The target is a DUF1476 domain-containing protein from the Rhizobium/Agrobacterium group: MGLRQRGKALENLYFHEEELSFRLHGMRSRLMGLWAASLMQKDDANSYAGEIVAASIGREGDDAMFNKLHDDFVAAGVGITDDVIHDQMTNLLRCAADELRNGIAQFDSKRAA

The starting binder is an antibody Fv: VH: QVQLVQSGAEVKKPGASVKVSCKASGYTFTDSLMHWVRQAPGQGLEWMGRIYVKKGVTKYAPRLQDRVTMTRDTSTSTVYMELSSLRSEDTAVYYCARQEVSRDYLSSSLDYWGQGTTVTVSS VL: DVVMTQSPLSLPVTLGQPASISCKSSQSLEGYQGVQYLNWFQQRPGQSPRRLIYKASDRASGVPDRFSGSGSGTDFTLKISRVEAEDVGVYYCMQSLQAPHTFGQGTRLEIK

Here is the predicted structure of the unmutated complex.
Amino acid sequence: MGLRQRGKALENLYFHEEELSFRLHGMRSRLMGLWAASLMQKDDANSYAGEIVAASIGREGDDAMFNKLHDDFVAAGVGITDDVIHDQMTNLLRCAADELRNGIAQFDSKRAA
Amino acid sequence: QVQLVQSGAEVKKPGASVKVSCKASGYTFTDSLMHWVRQAPGQGLEWMGRIYVKKGVTKYAPRLQDRVTMTRDTSTSTVYMELSSLRSEDTAVYYCARQEVSRDYLSSSLDYWGQGTTVTVSS
Amino acid sequence: DVVMTQSPLSLPVTLGQPASISCKSSQSLEGYQGVQYLNWFQQRPGQSPRRLIYKASDRASGVPDRFSGSGSGTDFTLKISRVEAEDVGVYYCMQSLQAPHTFGQGTRLEIK
């Protein structure tokens, strides 16, 4: 493989990696929202999950999501500690990675509406 | 040291409103919830509601939610409880009680109480 | 609402003897990771309530070790190993699992 073709392959790898990272964090944020909505007994879990996804978008993404979850759990009076939130952020990132890995072969996620 | 200092006793007529204040000191006010609990003469304790100071988000007891309002002023470290459409059965001592928000905030739930504010509702 | 039922409601005790107060909830107070959302408060005559126990069995700061809490699920107990004169007052359990938070009716402890 020539030097020029290796440079192109590395460029494609970085571009693909950024796309996967964005999808990974989006999926994790939605799972975090659904999990939290269940614990707080929200009437509309999908709407709450959308709020969490929206909070996770931006420069302080994970920190903003964590702070919103923390505040919402405190306000709801649900006894979920900060350590539990952090553990779940790790666990659901793993779950989202598994889901993304399974979904790559289907080629359907980029054609959304 | 943690202190919760409440406003003084009040005498009201039926149909009026009362607003009780609770001034906090000795801790980070915004990292807390403030609960309100009342006690009618010779009776037990009744939880009225709480406010998350940082966000201003409230949760009220269903029996009272149409008549109670809790607010805070972060600039004065003060929480307010207002009870409207007063009835004689609202005669009670009203307490504020702190819940500090920490990594295990259950350990601080209602750990410090104000001195109580007597509200008397009589014609 | 979670109903909290205390017994006895009146507890005369001889100075220096043990005392035991029962609190039962209408539903389990076990929350996330097995944490028990049950608290005990003491109210001495003319004073504000004071927290004694949280998480069913954890003693609050400054509470003498003669006070102990136990139980899980729906059945909880506060024990005083040796009652002292300063222990006179009313004792309340409270659930903090869900709003509205609710108290037991109170147990009045007196020295006979």

The site runs from a target helix bearing Asp71, Val74 and Ala75, through the Gly77 to Thr81 loop, into a helix bearing Asp82 and Asp83, with Leu39 nearby. Numbering is sequential along each chain. All structures and changes in binding described here are computed, and none has been confirmed by measurement.

## CDR-H3 and the light chain

What happens with heavy-chain Val101 to Ile and Arg103 to Phe, plus light-chain Tyr37 to Arg and Leu97 to Gly?

The variant comes out far behind the starting design in the prediction, with no reliable pose. Phenylalanine cannot keep arginine's salt bridge to target Asp83, but contacts with target Val74 and Gly79 are also at stake, so no single cause emerges.

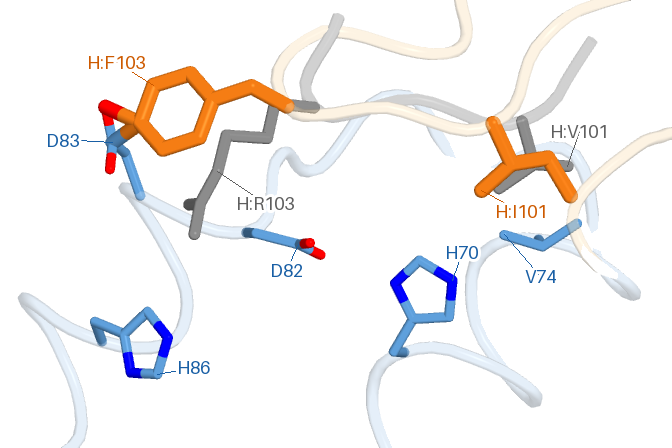
Heavy-chain Arg103 to Phe and Val101 to Ile, with old side chains gray, new ones orange, and target residues including Val74 and Asp83 blue. Each close-up shows one of several predicted models, with close polar atoms joined by dashes; the text follows the consensus of the predictions, so the two can differ.

## CDR-H2 and CDR-H3

How do heavy-chain Arg50 to Ser, Lys54 to Tyr, Lys55 to Asn and Tyr105 to Leu fare?

They fall far behind in the prediction, and the binder's placement is uncertain. Both lysines form salt bridges to target Asp71, while Arg50 and Tyr105 hydrogen-bond to the target backbone. Losing several polar anchors together probably hurts.

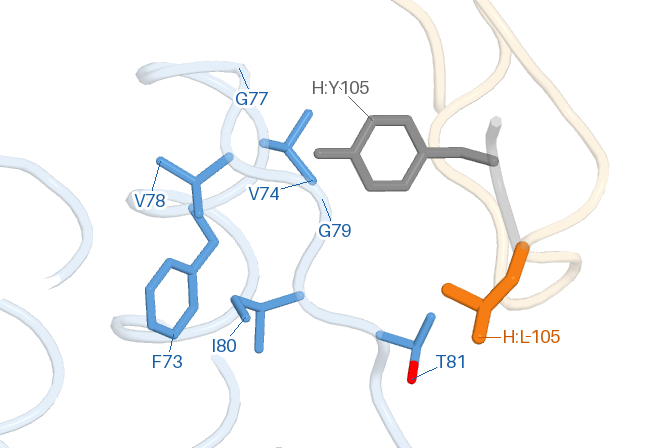
Heavy-chain Tyr105 to Leu, overlaid on the earlier pose near target Val78 and Gly79.

## Heavy-chain 33 and 52

What about heavy-chain Leu33 to Tyr with Tyr52 to Val?

The prediction puts this pair far behind, without a convincing pose. Both original residues rest against target Val74, so enlarging one and shrinking the other may spoil the fit.

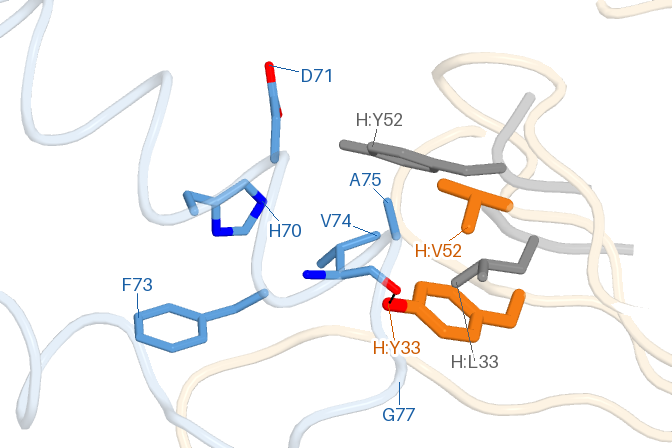
Heavy-chain Tyr52 to Val and Leu33 to Tyr beside target Asp71, Val74 and Ala75.

## Aspartate at heavy-chain 52

What does heavy-chain Tyr52 to Asp do?

It comes out far behind in the prediction, and no dependable complex forms. Tyrosine hydrogen-bonds to target Asp71 and covers Val74 and Ala75. Aspartate lacks the ring and would probably repel Asp71.

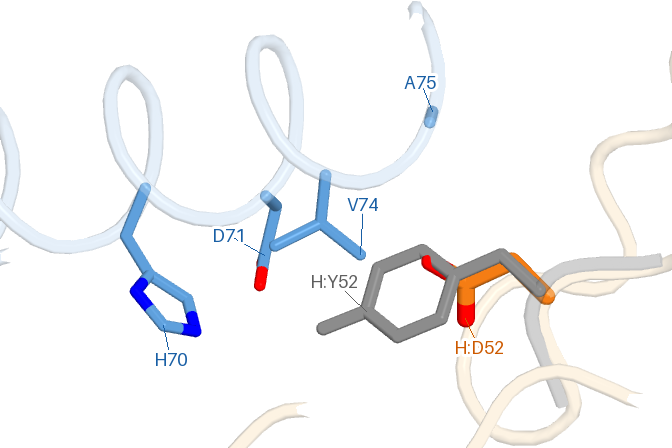
Heavy-chain Tyr52 to Asp, overlaid on the earlier pose near target Asp71 and Val74.

## CDR-H2 and CDR-L3

How does heavy-chain Tyr52 to Arg fare with light-chain Leu97 to Phe?

The variant lands far behind in the prediction, its pose unresolved. Arginine could pair with target Asp71 but may not replace the ring's packing. Light-chain Leu97 has no steady contact, though its mutation could also matter.

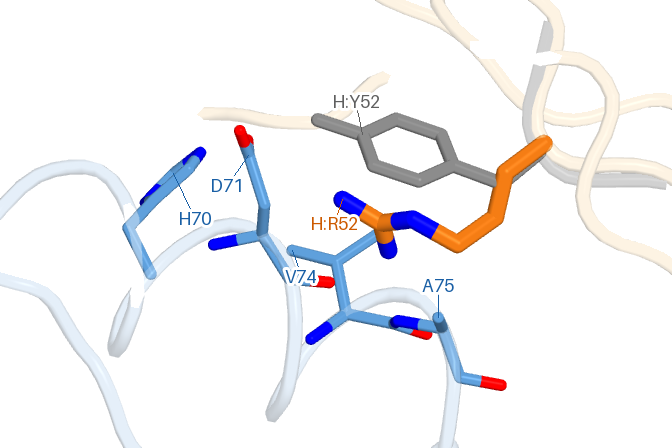
Heavy-chain Tyr52 to Arg, overlaid on the earlier pose near target Asp71 and Ala75.

## Heavy-chain 104

What follows from heavy-chain Asp104 to His?

It comes out ahead in the prediction and becomes the running best. Aspartate has no steady contact and histidine only grazes target Thr81, so the benefit may lie in removing negative charge near target Asp82 and Asp83. Heavy-chain Leu106 also replaces Tyr105 against target Gly79.

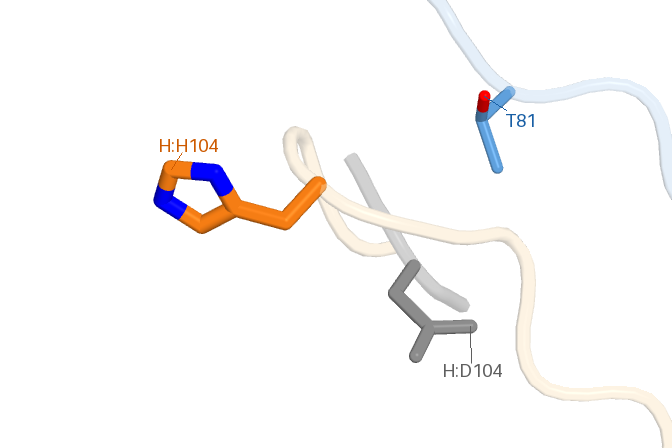
Heavy-chain Asp104 to His beside target Thr81.

## CDR-H2, CDR-H3 and CDR-L1

What if heavy-chain Tyr52 to Arg, Tyr105 to Arg and Leu106 to Tyr join light-chain Tyr32 to Met?

The variant comes out about level in the prediction and is not kept. It sits differently: heavy-chain Arg52 pairs with target Asp63, and heavy-chain Arg105 and Tyr106 reach target Thr90. Light-chain Met32 meets target Trp35 and Gln88. This says little about the original site.

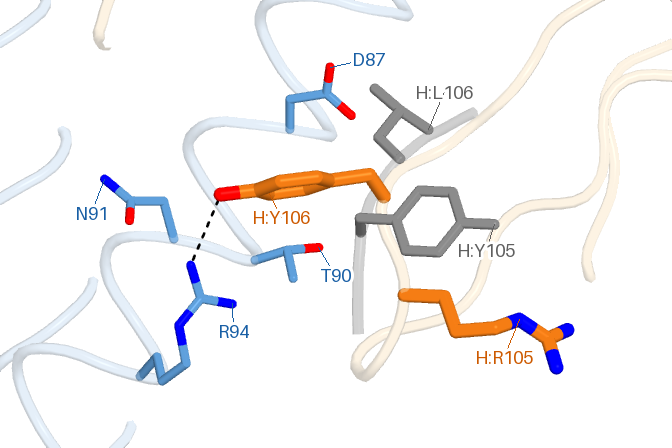
Heavy-chain Leu106 to Tyr and Tyr105 to Arg near target Asp87 and Thr90, with the old binder overlaid on the new pose.

## CDR-H1 and CDR-H3

Where do heavy-chain Leu33 to Lys, Val101 to Ile, Arg103 to Ser and His104 to Tyr lead?

They come out far behind in the prediction, with no trustworthy pose. Leu33 and Val101 both touch target Val74. A charged lysine may suit that nonpolar spot poorly, but its effect is not isolated.

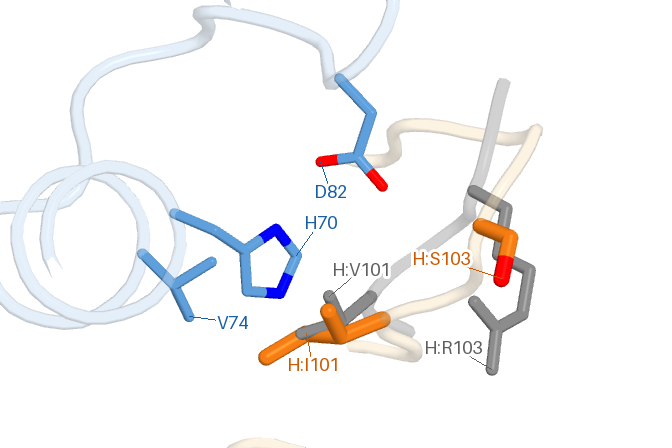
Heavy-chain Arg103 to Ser and Val101 to Ile, overlaid on the earlier pose near target Val74 and Asp82.

## Heavy-chain 108

What does heavy-chain Ser108 to Gly change?

The prediction is about even, and the running best stays. Neither residue makes steady contact with the target.

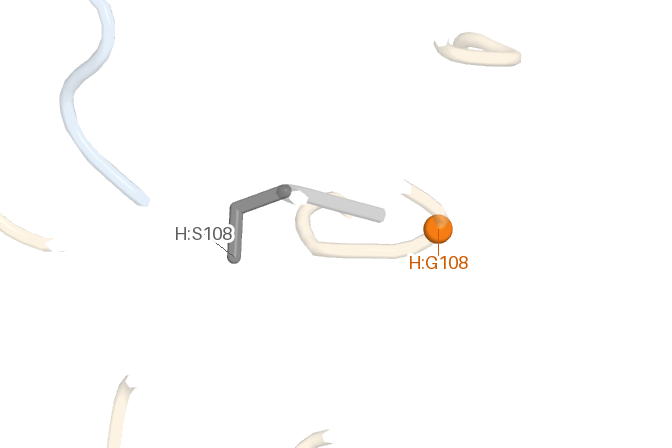
Heavy-chain Ser108 to Gly, with the old binder overlaid on the new pose and no target residue close enough to draw.

## Glycine at heavy-chain 52

How does heavy-chain Tyr52 to Gly fare?

It drops far behind in the prediction and cannot be placed reliably. Glycine has no side chain to reach target Asp71, Val74 or Ala75, suggesting that this pose depends on the tyrosine's contacts.

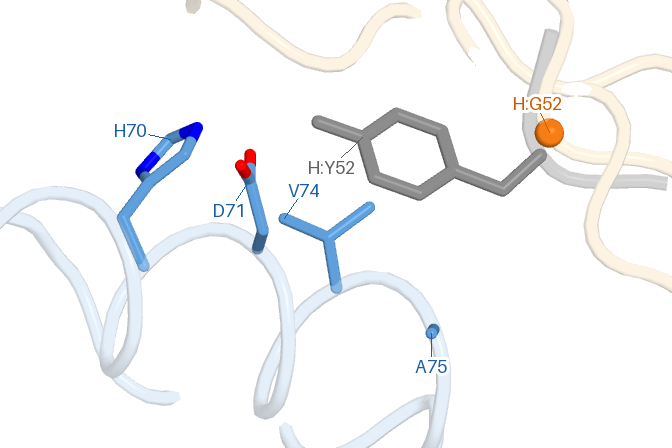
Heavy-chain Tyr52 to Gly, overlaid on the earlier pose near target Asp71, Val74 and Ala75.

## Light-chain 32

What comes of light-chain Tyr32 to Phe?

The prediction leaves it far behind, with an uncertain pose. Tyrosine lies against target Leu39, Ile80 and Val84, which should also suit phenylalanine. The contacts do not explain this result.

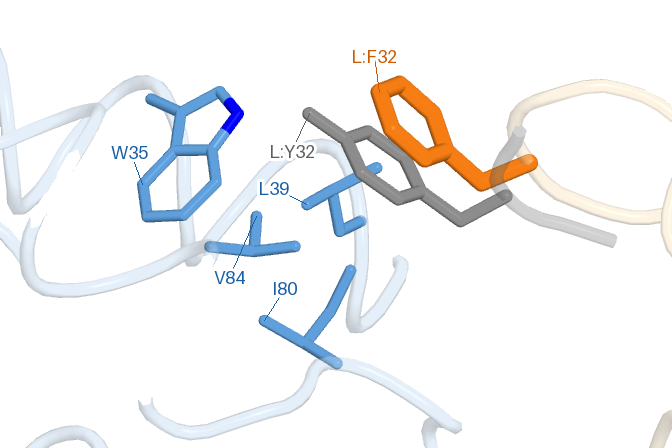
Light-chain Tyr32 to Phe, overlaid on the earlier pose near target Leu39, Ile80 and Val84.

## Serine at heavy-chain 103

What does heavy-chain Arg103 to Ser do alone?

It comes out roughly level in the prediction and is not carried forward. In the running best, arginine only brushes target Asp82, and serine packs against that residue. The positive charge appears dispensable here.

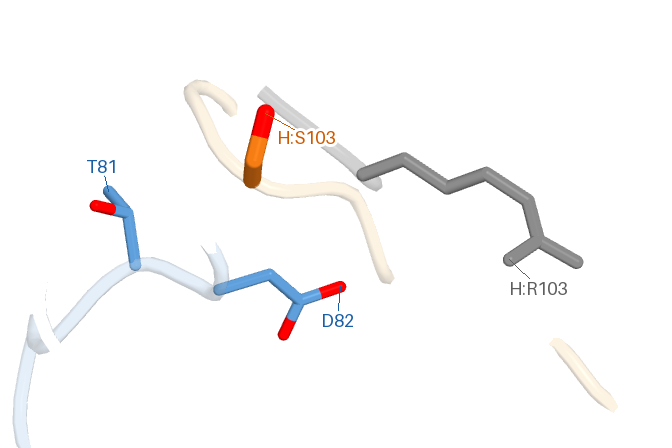
Heavy-chain Arg103 to Ser beside target Thr81 and Asp82.

## CDR-H2 and CDR-L1

What about heavy-chain Lys55 to His with light-chain Gln33 to Trp?

Together they finish far behind in the prediction, without a settled pose. Mostly neutral histidine would weaken the pairing with target Asp71, and tryptophan may crowd target Val84, which glutamine only skims. Either could be responsible.

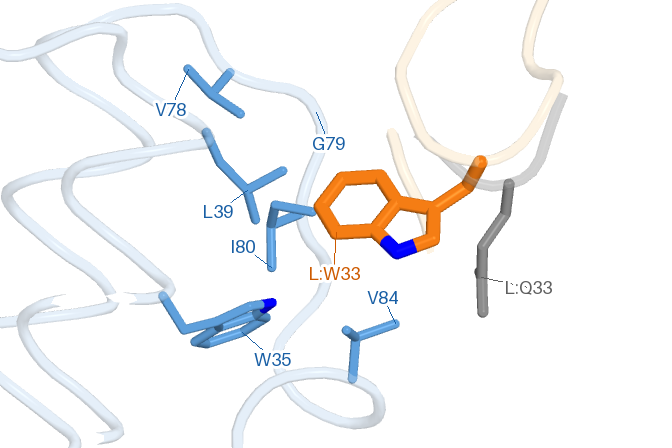
Light-chain Gln33 to Trp, overlaid on the earlier pose near target Ile80 and Val84.

## Leucine at heavy-chain 103

How does heavy-chain Arg103 to Leu compare?

It comes out behind in the prediction. The faint contact with target Asp82 disappears. Since serine is tolerated, this acidic edge may prefer a polar neighbor.

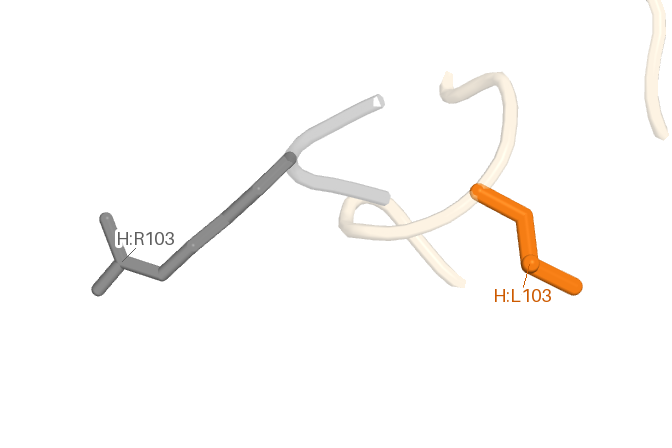
Heavy-chain Arg103 to Leu, with the old binder overlaid on the new pose and no target residue close enough to draw.

## CDR-H3, CDR-L1 and CDR-L3

What happens with heavy-chain Ser107 to Asp and Ser108 to Gly, plus light-chain Tyr32 to Leu and His101 to Asn?

The prediction puts the variant ahead, and all four mutations enter the running best. Leucine keeps the nonpolar contacts with target Leu39 and Ile80, though not Val84. The other three positions have no steady contact before or after, and heavy-chain Lys55 loses its salt bridge to target Asp71. The contacts leave the gain unexplained.

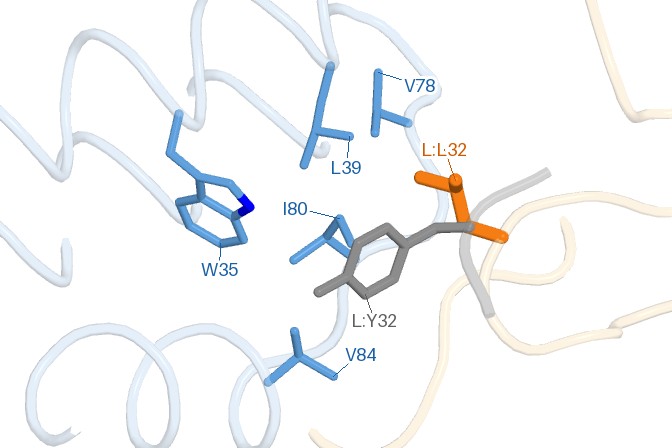
Light-chain Tyr32 to Leu beside target Leu39, Ile80 and Val84.

## Arginine at heavy-chain 52

What does heavy-chain Tyr52 to Arg do on its own?

It comes out far behind in the prediction, with no credible pose. A charge complementary to target Asp71 apparently cannot replace tyrosine's combination of hydrogen bond and ring packing at this site.

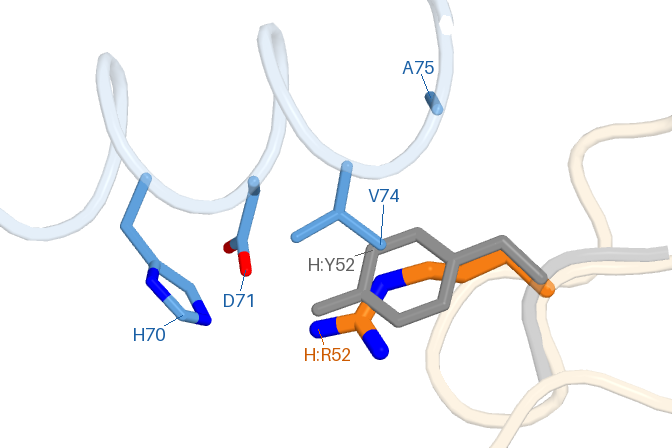
Heavy-chain Tyr52 to Arg, overlaid on the earlier pose near target Asp71 and Val74.

## Heavy-chain 106 and light-chain 37

How does heavy-chain Leu106 to Tyr fare with light-chain Tyr37 to Ser?

The pair moves ahead in the prediction and becomes the running best. Heavy-chain Tyr106 keeps leucine's contact with target Gly79 and adds packing and a hydrogen bond to the backbone of Gly77. Glycines leave their backbone exposed, which plausibly suits a flat ring with a hydroxyl. Light-chain Ser37 gives up a marginal contact with target Gly79, perhaps making room, while heavy-chain His104 gains a hydrogen bond to target Asp83. Neither mutation is tested alone.

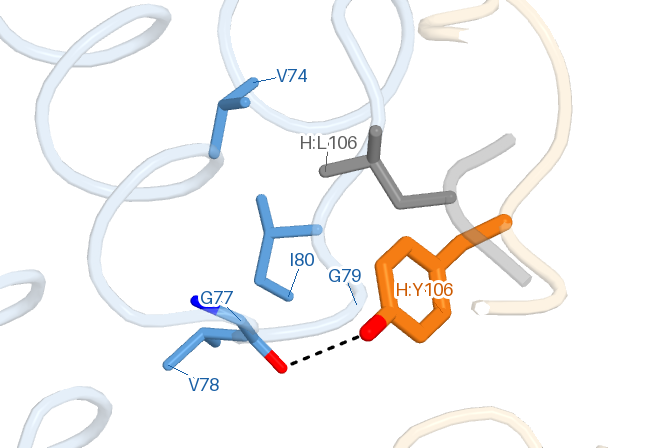
Heavy-chain Leu106 to Tyr beside target Gly77 and Gly79.

## The overall best

This last variant comes out far ahead of the start in the prediction, with a moderately confident interface. It carries heavy-chain His104, Tyr106, Asp107 and Gly108, and light-chain Leu32, Ser37 and Asn101.

Its sequence is: VH: QVQLVQSGAEVKKPGASVKVSCKASGYTFTDSLMHWVRQAPGQGLEWMGRIYVKKGVTKYAPRLQDRVTMTRDTSTSTVYMELSSLRSEDTAVYYCARQEVSRHYYDGSLDYWGQGTTVTVSS VL: DVVMTQSPLSLPVTLGQPASISCKSSQSLEGLQGVQSLNWFQQRPGQSPRRLIYKASDRASGVPDRFSGSGSGTDFTLKISRVEAEDVGVYYCMQSLQAPNTFGQGTRLEIK

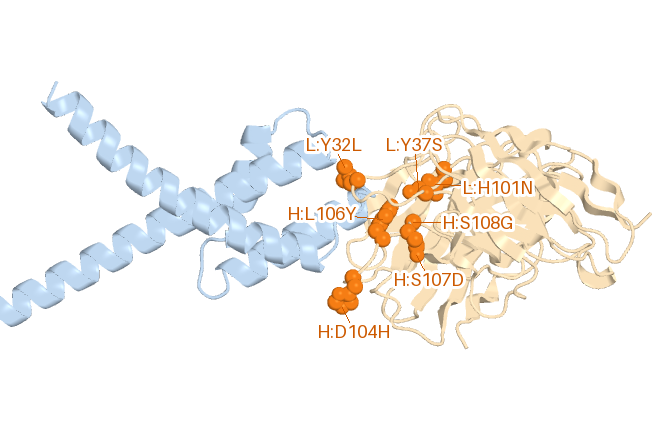
The final complex, with the target pale blue, the binder pale orange and side chains that differ from the start as orange spheres.

## What does this target want?

Along the target's Asp71 to Ala75 stretch, the predictions favor heavy-chain Tyr52 most clearly. Nonpolar heavy-chain Leu33, Val57 and Val101 help cover that helix, while heavy-chain Lys54 supplies a salt bridge and Arg50 a hydrogen bond to its backbone.

At the target's loop and neighboring aspartates, they favor a polar residue at heavy-chain 103, histidine over aspartate at 104, and tyrosine at 106 together with light-chain Ser37. Light-chain Leu32 covers target Leu39 and Ile80, although phenylalanine's result warns that being nonpolar is not enough there.

The predictions argue against replacing heavy-chain Tyr52 in this pose, putting a greasy residue at heavy-chain 103, or removing several polar anchors at once.